Client: The target is an anti-anti-sigma factor from Nocardioides.

Target sequence: MTTSVHTLSDVGATGDADGATIRLVGSFDARCTAEVRDALHALLAEHRTVVVDLAEVHGVDLTALRVLAAASHQAQREGHHVVLRGCGPAVRRLLHLSHLIRAVEVERVAVPA

Starting minibinder: PKELIRRQPKRLAELGVTEEMAIKAFEYLMKENEVELQIFIERYGFKSDEAEDKFEDFLYELIDAQ

The two are predicted to dock like this:
């Protein structure tokens, strides 16, 4: 089991642009869901939008993704956002096959002009 | 894998895509060019997020079936 949870908080000059980022590294699975849930809860108390950076995640399970979906759903009811950044092929595959892709908010890629 | 797409003209029509579009998207996915795939899909311009998600479901189901 090798999961690192790194909380990156940016206390910016504007409240709506204030972002907090949780960066996950390694395997995002059921063994770290309590830590991730607690980090999300704490950051959502202080920020309207919390980004979960998954760019360094190479393994994922359904239990972990369901924690993100539940947090996203709860945040949305409170006017907050949980946004997934850097979803690689493994994460996107499981989100689509489990039909959770519509239960989370995935950051849109910038389209070059 | 291209023949799997070509064998499903009714499904492609339901998804709102041409055979050529679906093949190109699948090629990006096979090469693990995730950023290029997402740019390609965004430029295609599906009518809704749901339509886009259904197409991506199709792509991942196709690669998972091989």
């Amino acid at each position: 089991m090798t999961t690192s949870v790194h909380t990156l908080s940016d206390v910016g000059a504007t409240g709506d642009a204030d972002g907090a980022t949780i960066r996950l590294v390694g395997s995002f699975d059921a063994r770290c869901t309590a830590e991730v849930r607690d980090a999300l809860h704490a950051l959502l108390a202080e920020h309207r939008t919390v980004v979960v950076d998954l760019a360094e995640v190479h393994g994922v399970d359904l239990t972990a993704l369901r924690v993100l979906a539940a947090a996203s759903h709860q945040a949305q009811r409170e006017g907050h956002h949980v946004v997934l950044r850097g979803c690689g092929p493994a994460v996107r595959r499981l989100l689509h096959l489990s039909h959770l892709i519509r239960a989370v908010e995935v950051e849109r890629v910038a389209v070059p002009a | 894998p291209k023949e799997l797409i070509r064998r499903q003209p009714k499904r492609l029509a339901e998804l709102g895509v041409t055979e050529e579009m679906a093949i190109k998207a699948f090629e990006y996915l096979m090469k693990e060019n995730e950023v290029e795939l997402q740019i390609f899909i965004e430029r295609y311009g599906f009518k809704s997020d749901e339509a886009e998600d259904k197409f991506e479901d199709f792509l991942y189901e196709l690669i998972d079936a091989q």

Consultant: All structures and effects on binding here are computed estimates, not measurements.

Client: Is the binder swap D64W bad news for binding?

Consultant: Yes, it's predicted to be bad news. The binder's Asp64 forms a salt bridge with target Arg93 and rests against target Leu97. With tryptophan, the binder has no reliable placement. The large neutral ring presumably cannot make up for the lost charge pair, so Asp64 stays.

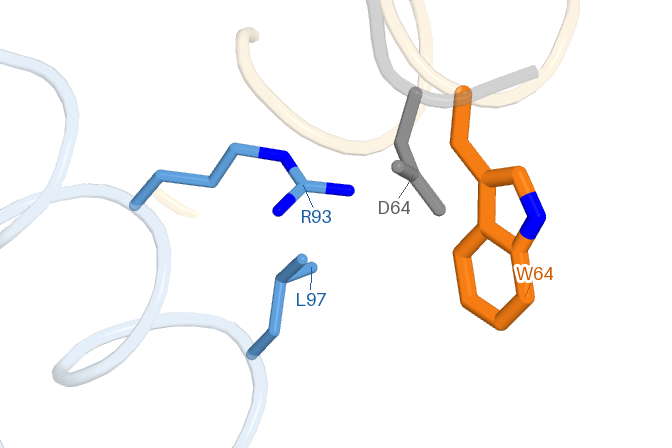
D64W laid onto the earlier pose, with the old side chain gray, the new one orange, and target Arg93 and Leu97 blue. Throughout, dashed lines are the polar contacts of just the one model drawn; the description keeps to bonds found in a majority of the models.

Client: Does E42D reduce how well the binder holds on?

Consultant: Yes, the modelled hold is reduced. The binder's Glu42 pairs with target Arg108 and lies against target Val111, whereas the aspartate variant's position is uncertain. Aspartate keeps the charge but is one carbon shorter, which suggests that reach matters here.

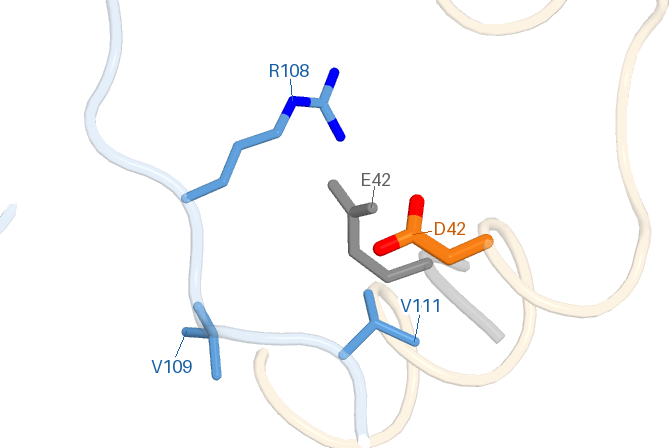
E42D with target Arg108, Val109 and Val111.

Client: True or false: with E56H, the binder no longer binds as well as the working design.

Consultant: True, it's expected to bind less well. The binder's Glu56 makes a salt bridge with target Arg92 and touches target His96. Histidine yields no dependable complex, perhaps because a rigid ring fits poorly where a flexible chain lay.

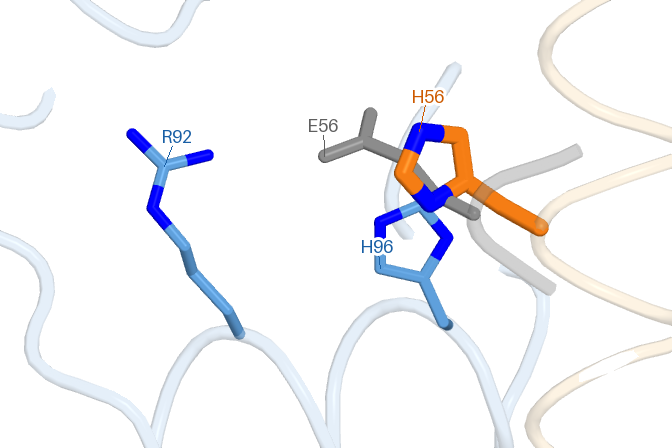
E56H with target Arg92 and His96.

Client: Does K54Q make this a weaker binder?

Consultant: Not weaker, just about equivalent in the prediction. The binder's Lys54 only grazes target Arg102, and glutamine makes no lasting contact. A hydrogen bond appears between binder Glu56 and target His96 without evident benefit, so the working design is still the starting sequence.

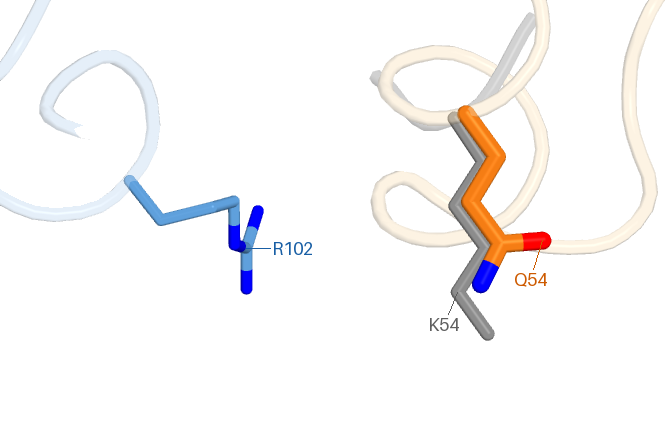
K54Q with target Arg102.

Client: If the working design acquires E56T, which way does binding move?

Consultant: Downward, the prediction says. Without binder Glu56 spanning target Arg92 and His96, there is again no trustworthy placement. Threonine is short and branches near the backbone, so it probably cannot cover that distance.

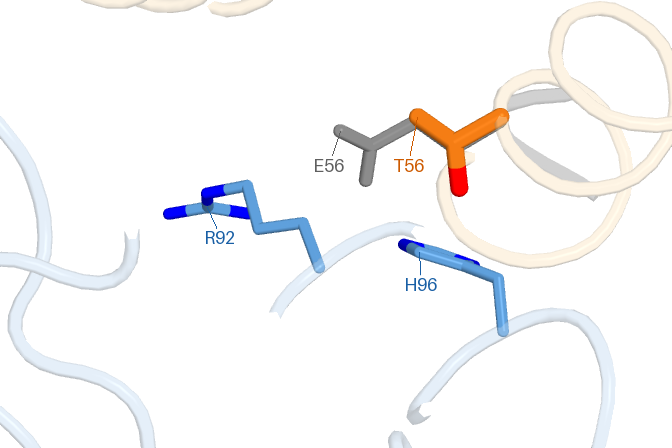
E56T laid onto the earlier pose, with target Arg92 and His96.

Client: Does Y60Q reduce the binder's affinity?

Consultant: Yes, predicted affinity decreases. The binder's Tyr60 lies against target Arg92, Arg93 and His96, and the glutamine variant cannot be placed with confidence. An aromatic ring offers arginine and histidine a broad face to lean on, which glutamine likely cannot replace.

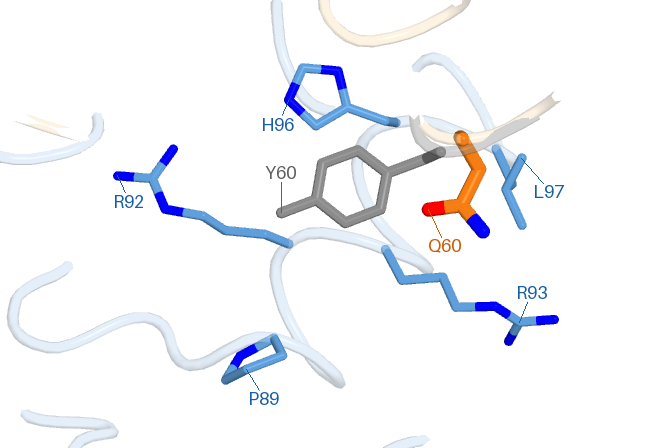
Y60Q laid onto the earlier pose, with target Pro89, Arg92, Arg93, His96 and Leu97.

Client: Is E42Q bad news for binding?

Consultant: No, it's predicted to be good news, and the swap joins the working design. The binder's Gln42 gives up the salt bridge to target Arg108 but still touches it and Val111, and adds a hydrogen bond to the backbone of target Val109. Glutamine has glutamate's length and can also donate hydrogen bonds, a plausible source of the gain. Elsewhere, binder Glu56 loses its salt bridge with target Arg92.

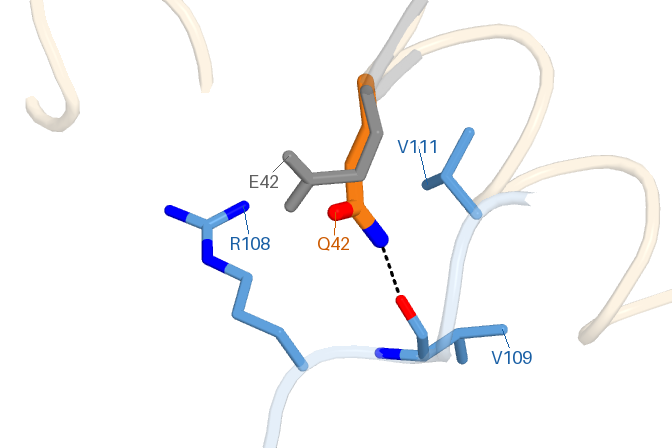
E42Q with target Arg108, Val109 and Val111.

Client: Does D49R loosen the binder's hold?

Consultant: No, the computed hold becomes firmer, and the swap is kept. The binder's Asp49 had a salt bridge with target Arg108, while Arg49 lies against that residue despite their like charges. Binder Asp53 also stops resting on target Arg102. Arginines can stack their flat ends together, but the contacts don't really explain this gain.

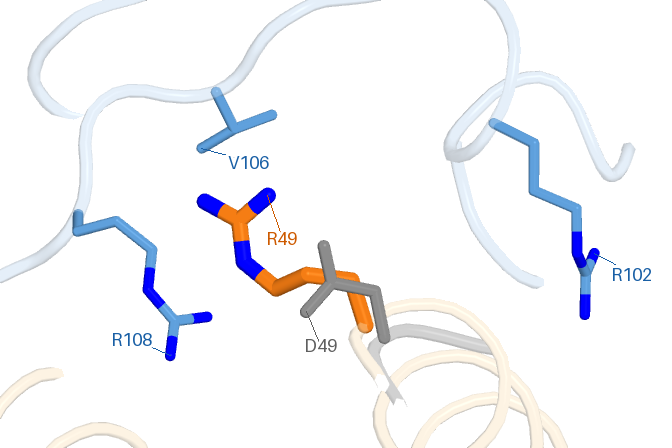
D49R with target Arg102, Val106 and Arg108.

Client: True or false: with E56Q, the binder falls behind the working design.

Consultant: False; it's predicted to bind better, so the swap carries forward. By now binder Glu56 has no salt bridge, only a hydrogen bond and close contact with target His96. Gln56 keeps the contact without the bond, so the gain has no obvious cause. Unlike histidine and threonine, glutamine preserves glutamate's shape, which may matter more here than charge.

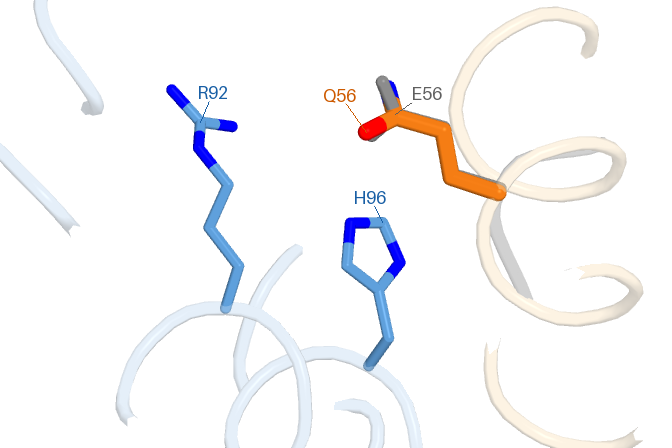
E56Q with target Arg92 and His96.

Client: Does E61D make it a weaker binder?

Consultant: Yes, a far weaker one in the prediction, so the binder keeps Glu61. Both glutamate and aspartate merely brush target Leu97, leaving the loss unexplained by contacts. Aspartate is generally less comfortable in a helix, so it might unsettle the one carrying binder Tyr60 and Asp64.

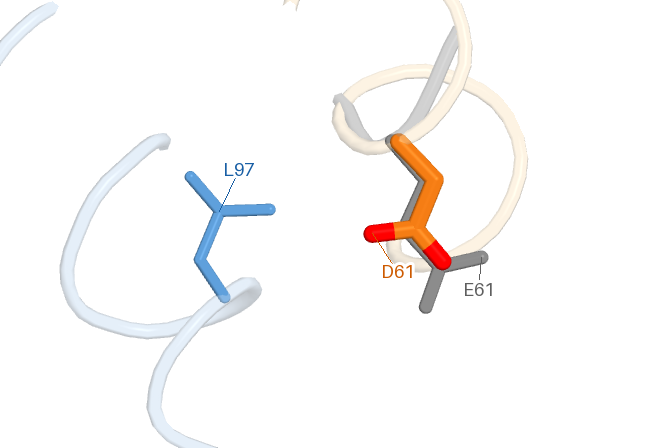
E61D with target Leu97.

Client: If the working design acquires E34T/D53Y, where does binding go?

Consultant: Sharply downward, as modelled. Binder Glu34 touches target Pro89 and forms a salt bridge with target Arg92, while binder Asp53 rests on target Ile101. Neither replacement keeps a stable contact, and the binder shifts on the target. This trial cannot divide the blame between the swaps.

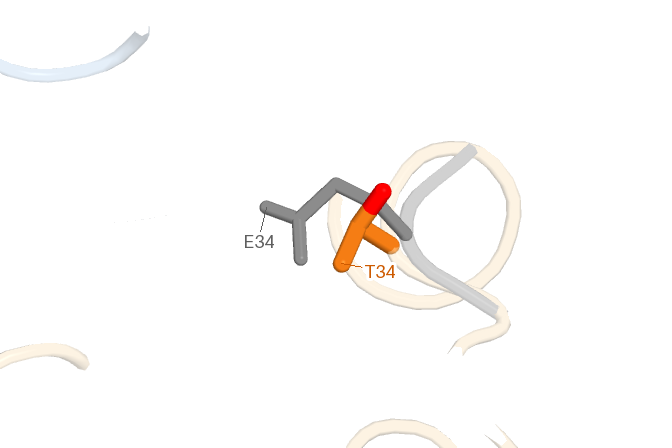
E34T, with the old binder laid onto the new pose and no target residue near enough to draw.

Client: Does I39F/Y60W reduce affinity?

Consultant: Yes, computed affinity decreases. Binder Ile39 touches target Val109 and Pro112, whereas Phe39 touches Val111 and Pro112. Binder Trp60 keeps the tyrosine's partners and adds target Pro89 and Leu97, and binder Asp57 settles against target His96. However, binder Glu34, Gln38 and Arg43 lose their packing against target Pro89, Arg92 and Val111, respectively. The larger rings may disturb the surrounding fit, though neither can be singled out.

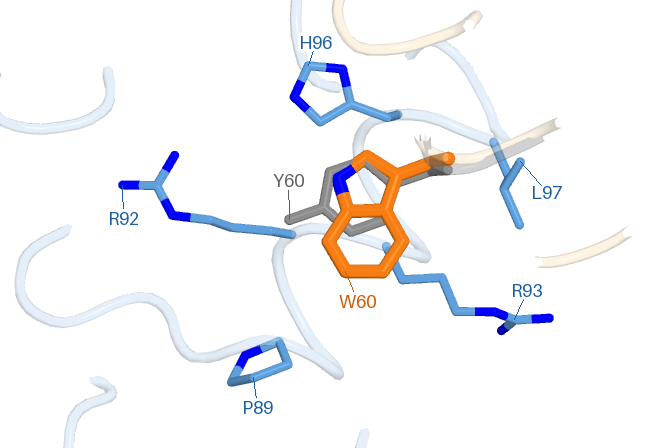
Y60W with target Pro89, Arg92, Arg93, His96 and Leu97.

Client: Is L29V bad news for binding?

Consultant: No, it's predicted to be neither good nor bad, and the working design is unchanged. Neither leucine nor valine at binder position 29 engages the target consistently. Binder Glu32 picks up target Pro89 while binder Ile39 lets go of target Val109, possibly an even trade.

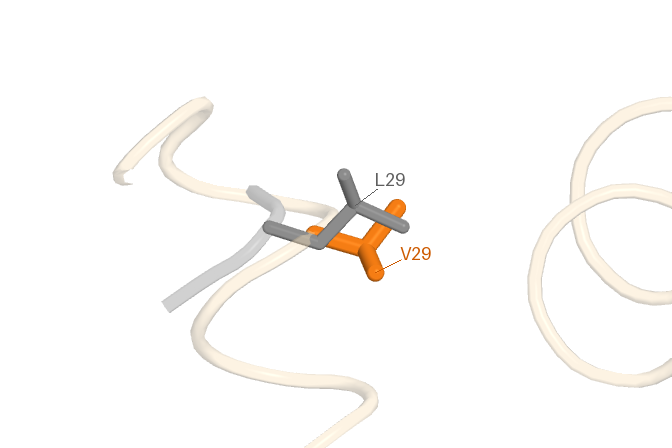
L29V, with no target residue near enough to draw.

Client: Does Q38Y reduce the binder's hold?

Consultant: Yes, the expected hold is greatly reduced. The binder's Gln38 nestles against target Arg92 and Val109, and with tyrosine no convincing arrangement emerges. That space probably suits a slim, flexible side chain better than a bulky ring.

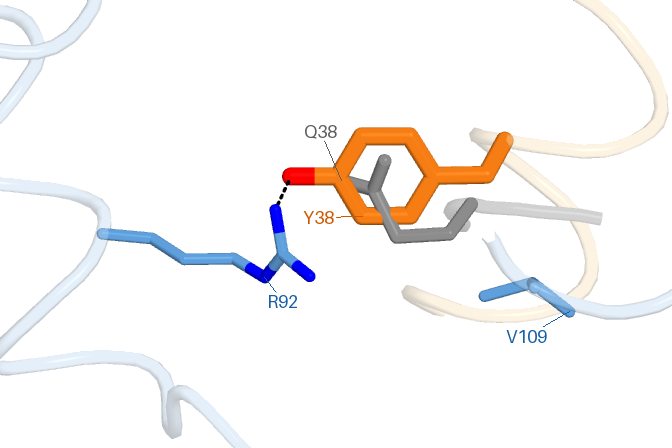
Q38Y with target Arg92 and Val109.

Client: True or false: with L29V/I63L, the binder no longer matches the working design.

Consultant: False; it binds better in the prediction, and both swaps are kept. Binder Val29 still stays off the target, and binder Glu32 again meets target Pro89. Binder Leu63 just reaches target Arg93, where Ile63 had no regular contact. Since L29V alone changed little, I63L seems responsible, by itself or together with it. Leucine's greater liking for helices may count for more than so faint a touch.

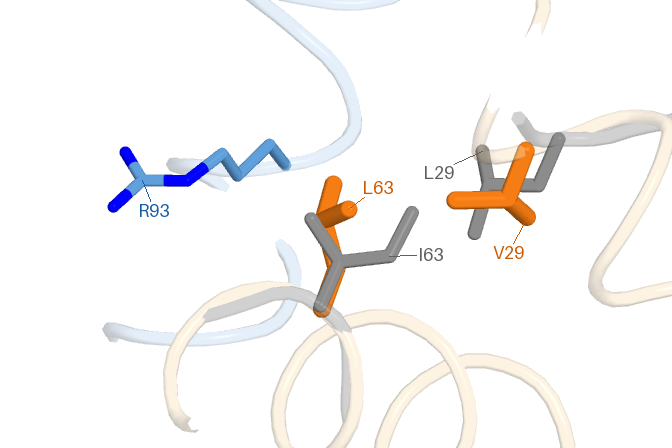
I63L and L29V with target Arg93.

Client: Does E34D/D53E make this a weaker binder?

Consultant: Yes, much weaker, as computed. Binder Asp34 retains the contact with target Pro89 and the salt bridge to target Arg92, but loses target Gly88. Binder Glu53 only skims target His96, Ile101 and Arg102, where Asp53 sat against Ile101. Both charges are conserved, so side-chain length seems to matter at one or both positions.

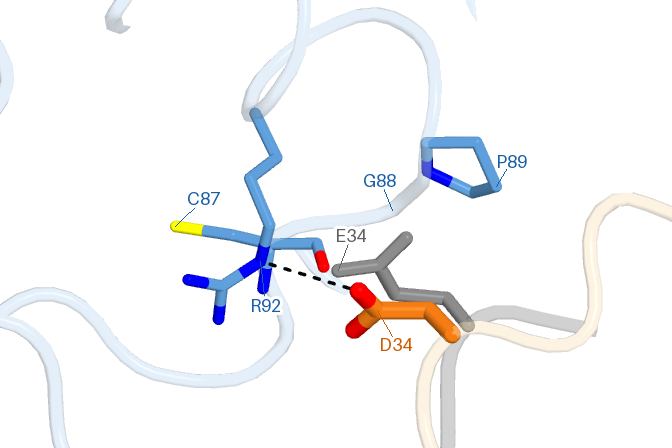
E34D with target Cys87, Gly88, Pro89 and Arg92.

Client: If the working design acquires E34G, which direction does binding take?

Consultant: Steeply downward, by the prediction. The binder loses the side chain that touches target Gly88 and Pro89 and pairs with target Arg92, and its placement becomes unreliable. Glycine also tends to loosen helices, so both effects could contribute.

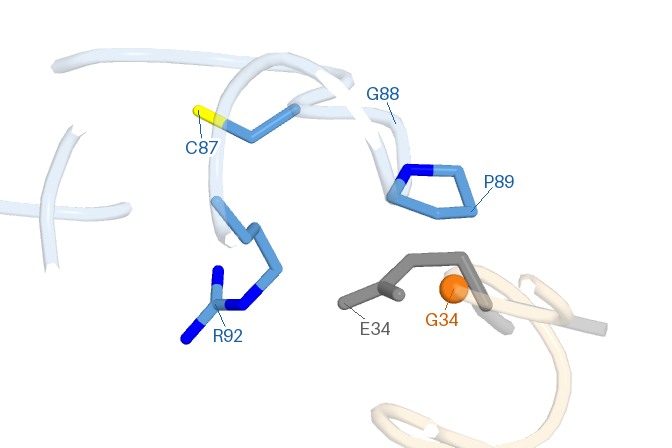
E34G with target Cys87, Gly88, Pro89 and Arg92.

Client: Does Q42N/R49E reduce affinity?

Consultant: Yes, predicted affinity falls a long way. Binder Asn42 keeps the hydrogen bonds to target Arg108 and the Val109 backbone, and still touches target Val111, but no longer lies against Arg108. Binder Glu49 hardly meets that arginine, despite its opposite charge. Looser packing around target Arg108 may be the cost, and either swap could be responsible.

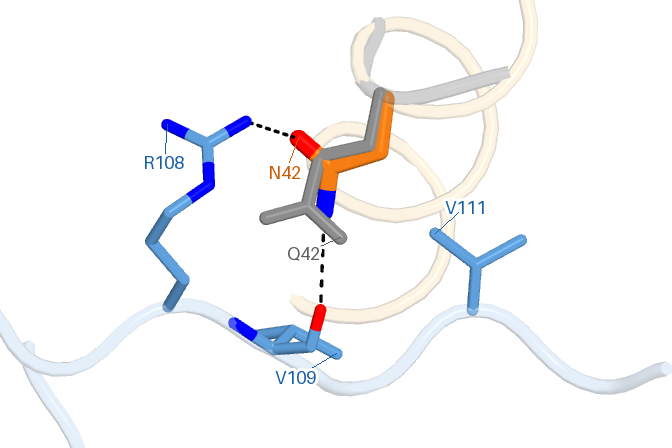
Q42N with target Arg108, Val109 and Val111.

Client: Is L63M bad news for binding?

Consultant: No, neither good nor bad as modelled, so the binder keeps Leu63. Methionine drops the faint contact with target Arg93, while binder Glu50 gains a salt bridge to target Arg102. Methionine also suits helices, which fits the idea that this position mainly supports the binder's own structure.

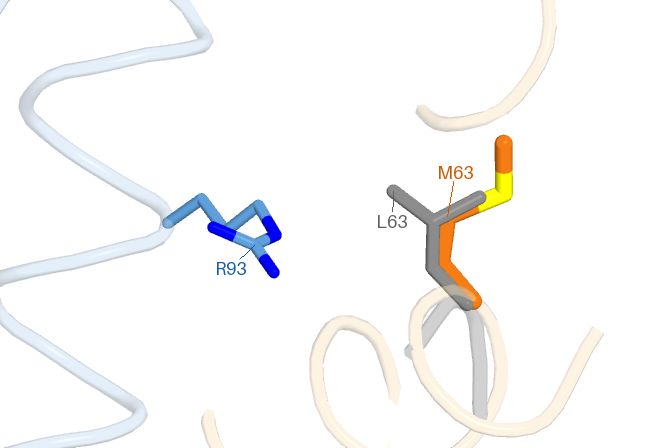
L63M with target Arg93.

Client: Which design comes out best overall?

Consultant: The one carrying L29V/E42Q/D49R/E56Q/I63L. It is predicted to bind far better than the start, with a confidently modelled interface.

Its sequence: PKELIRRQPKRLAELGVTEEMAIKAFEYVMKENEVELQIFIQRYGFKSREAEDKFQDFLYELLDAQ

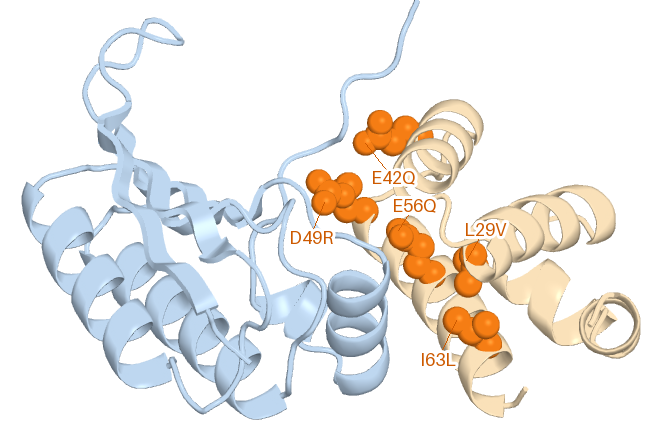
The whole final complex, with the target pale blue, the binder pale orange and the side chains that differ from the start as orange spheres.

Client: What does this target want from a binder?

Consultant: The predictions favor two binder helices covering an arginine-rich surface. On one, they favor glutamate at 34 to pair with target Arg92, a slim glutamine at 38 against target Arg92 and Val109, and glutamine at 42, long enough to lie along target Arg108 while bonding to the Val109 backbone. Binder Ile39 and Arg43 cover the target's tail around Val111 and Pro112.

On the other helix, they favor arginine at 49 beside target Arg108, glutamine at 56 against target His96, and tyrosine at 60 across target Arg92, Arg93, His96 and Leu97. Binder Glu52, Asp57 and Asp64 pair with target Arg108, Arg102 and Arg93, respectively, though only Asp64 among them is tested by a swap. Leucine or methionine serves at binder position 63.

In the binder, the predictions argue against shortening 42 or 61, glycine at 34, histidine or threonine at 56, large rings at 38 or 64, and removing the ring at 60. Changing 34 and 53 together, or enlarging 39 and 60 together, also fares poorly. Even on this positive surface, an acid is not always the best partner: at binder positions 42, 49 and 56, predicted binding improves when a long side chain without negative charge takes its place.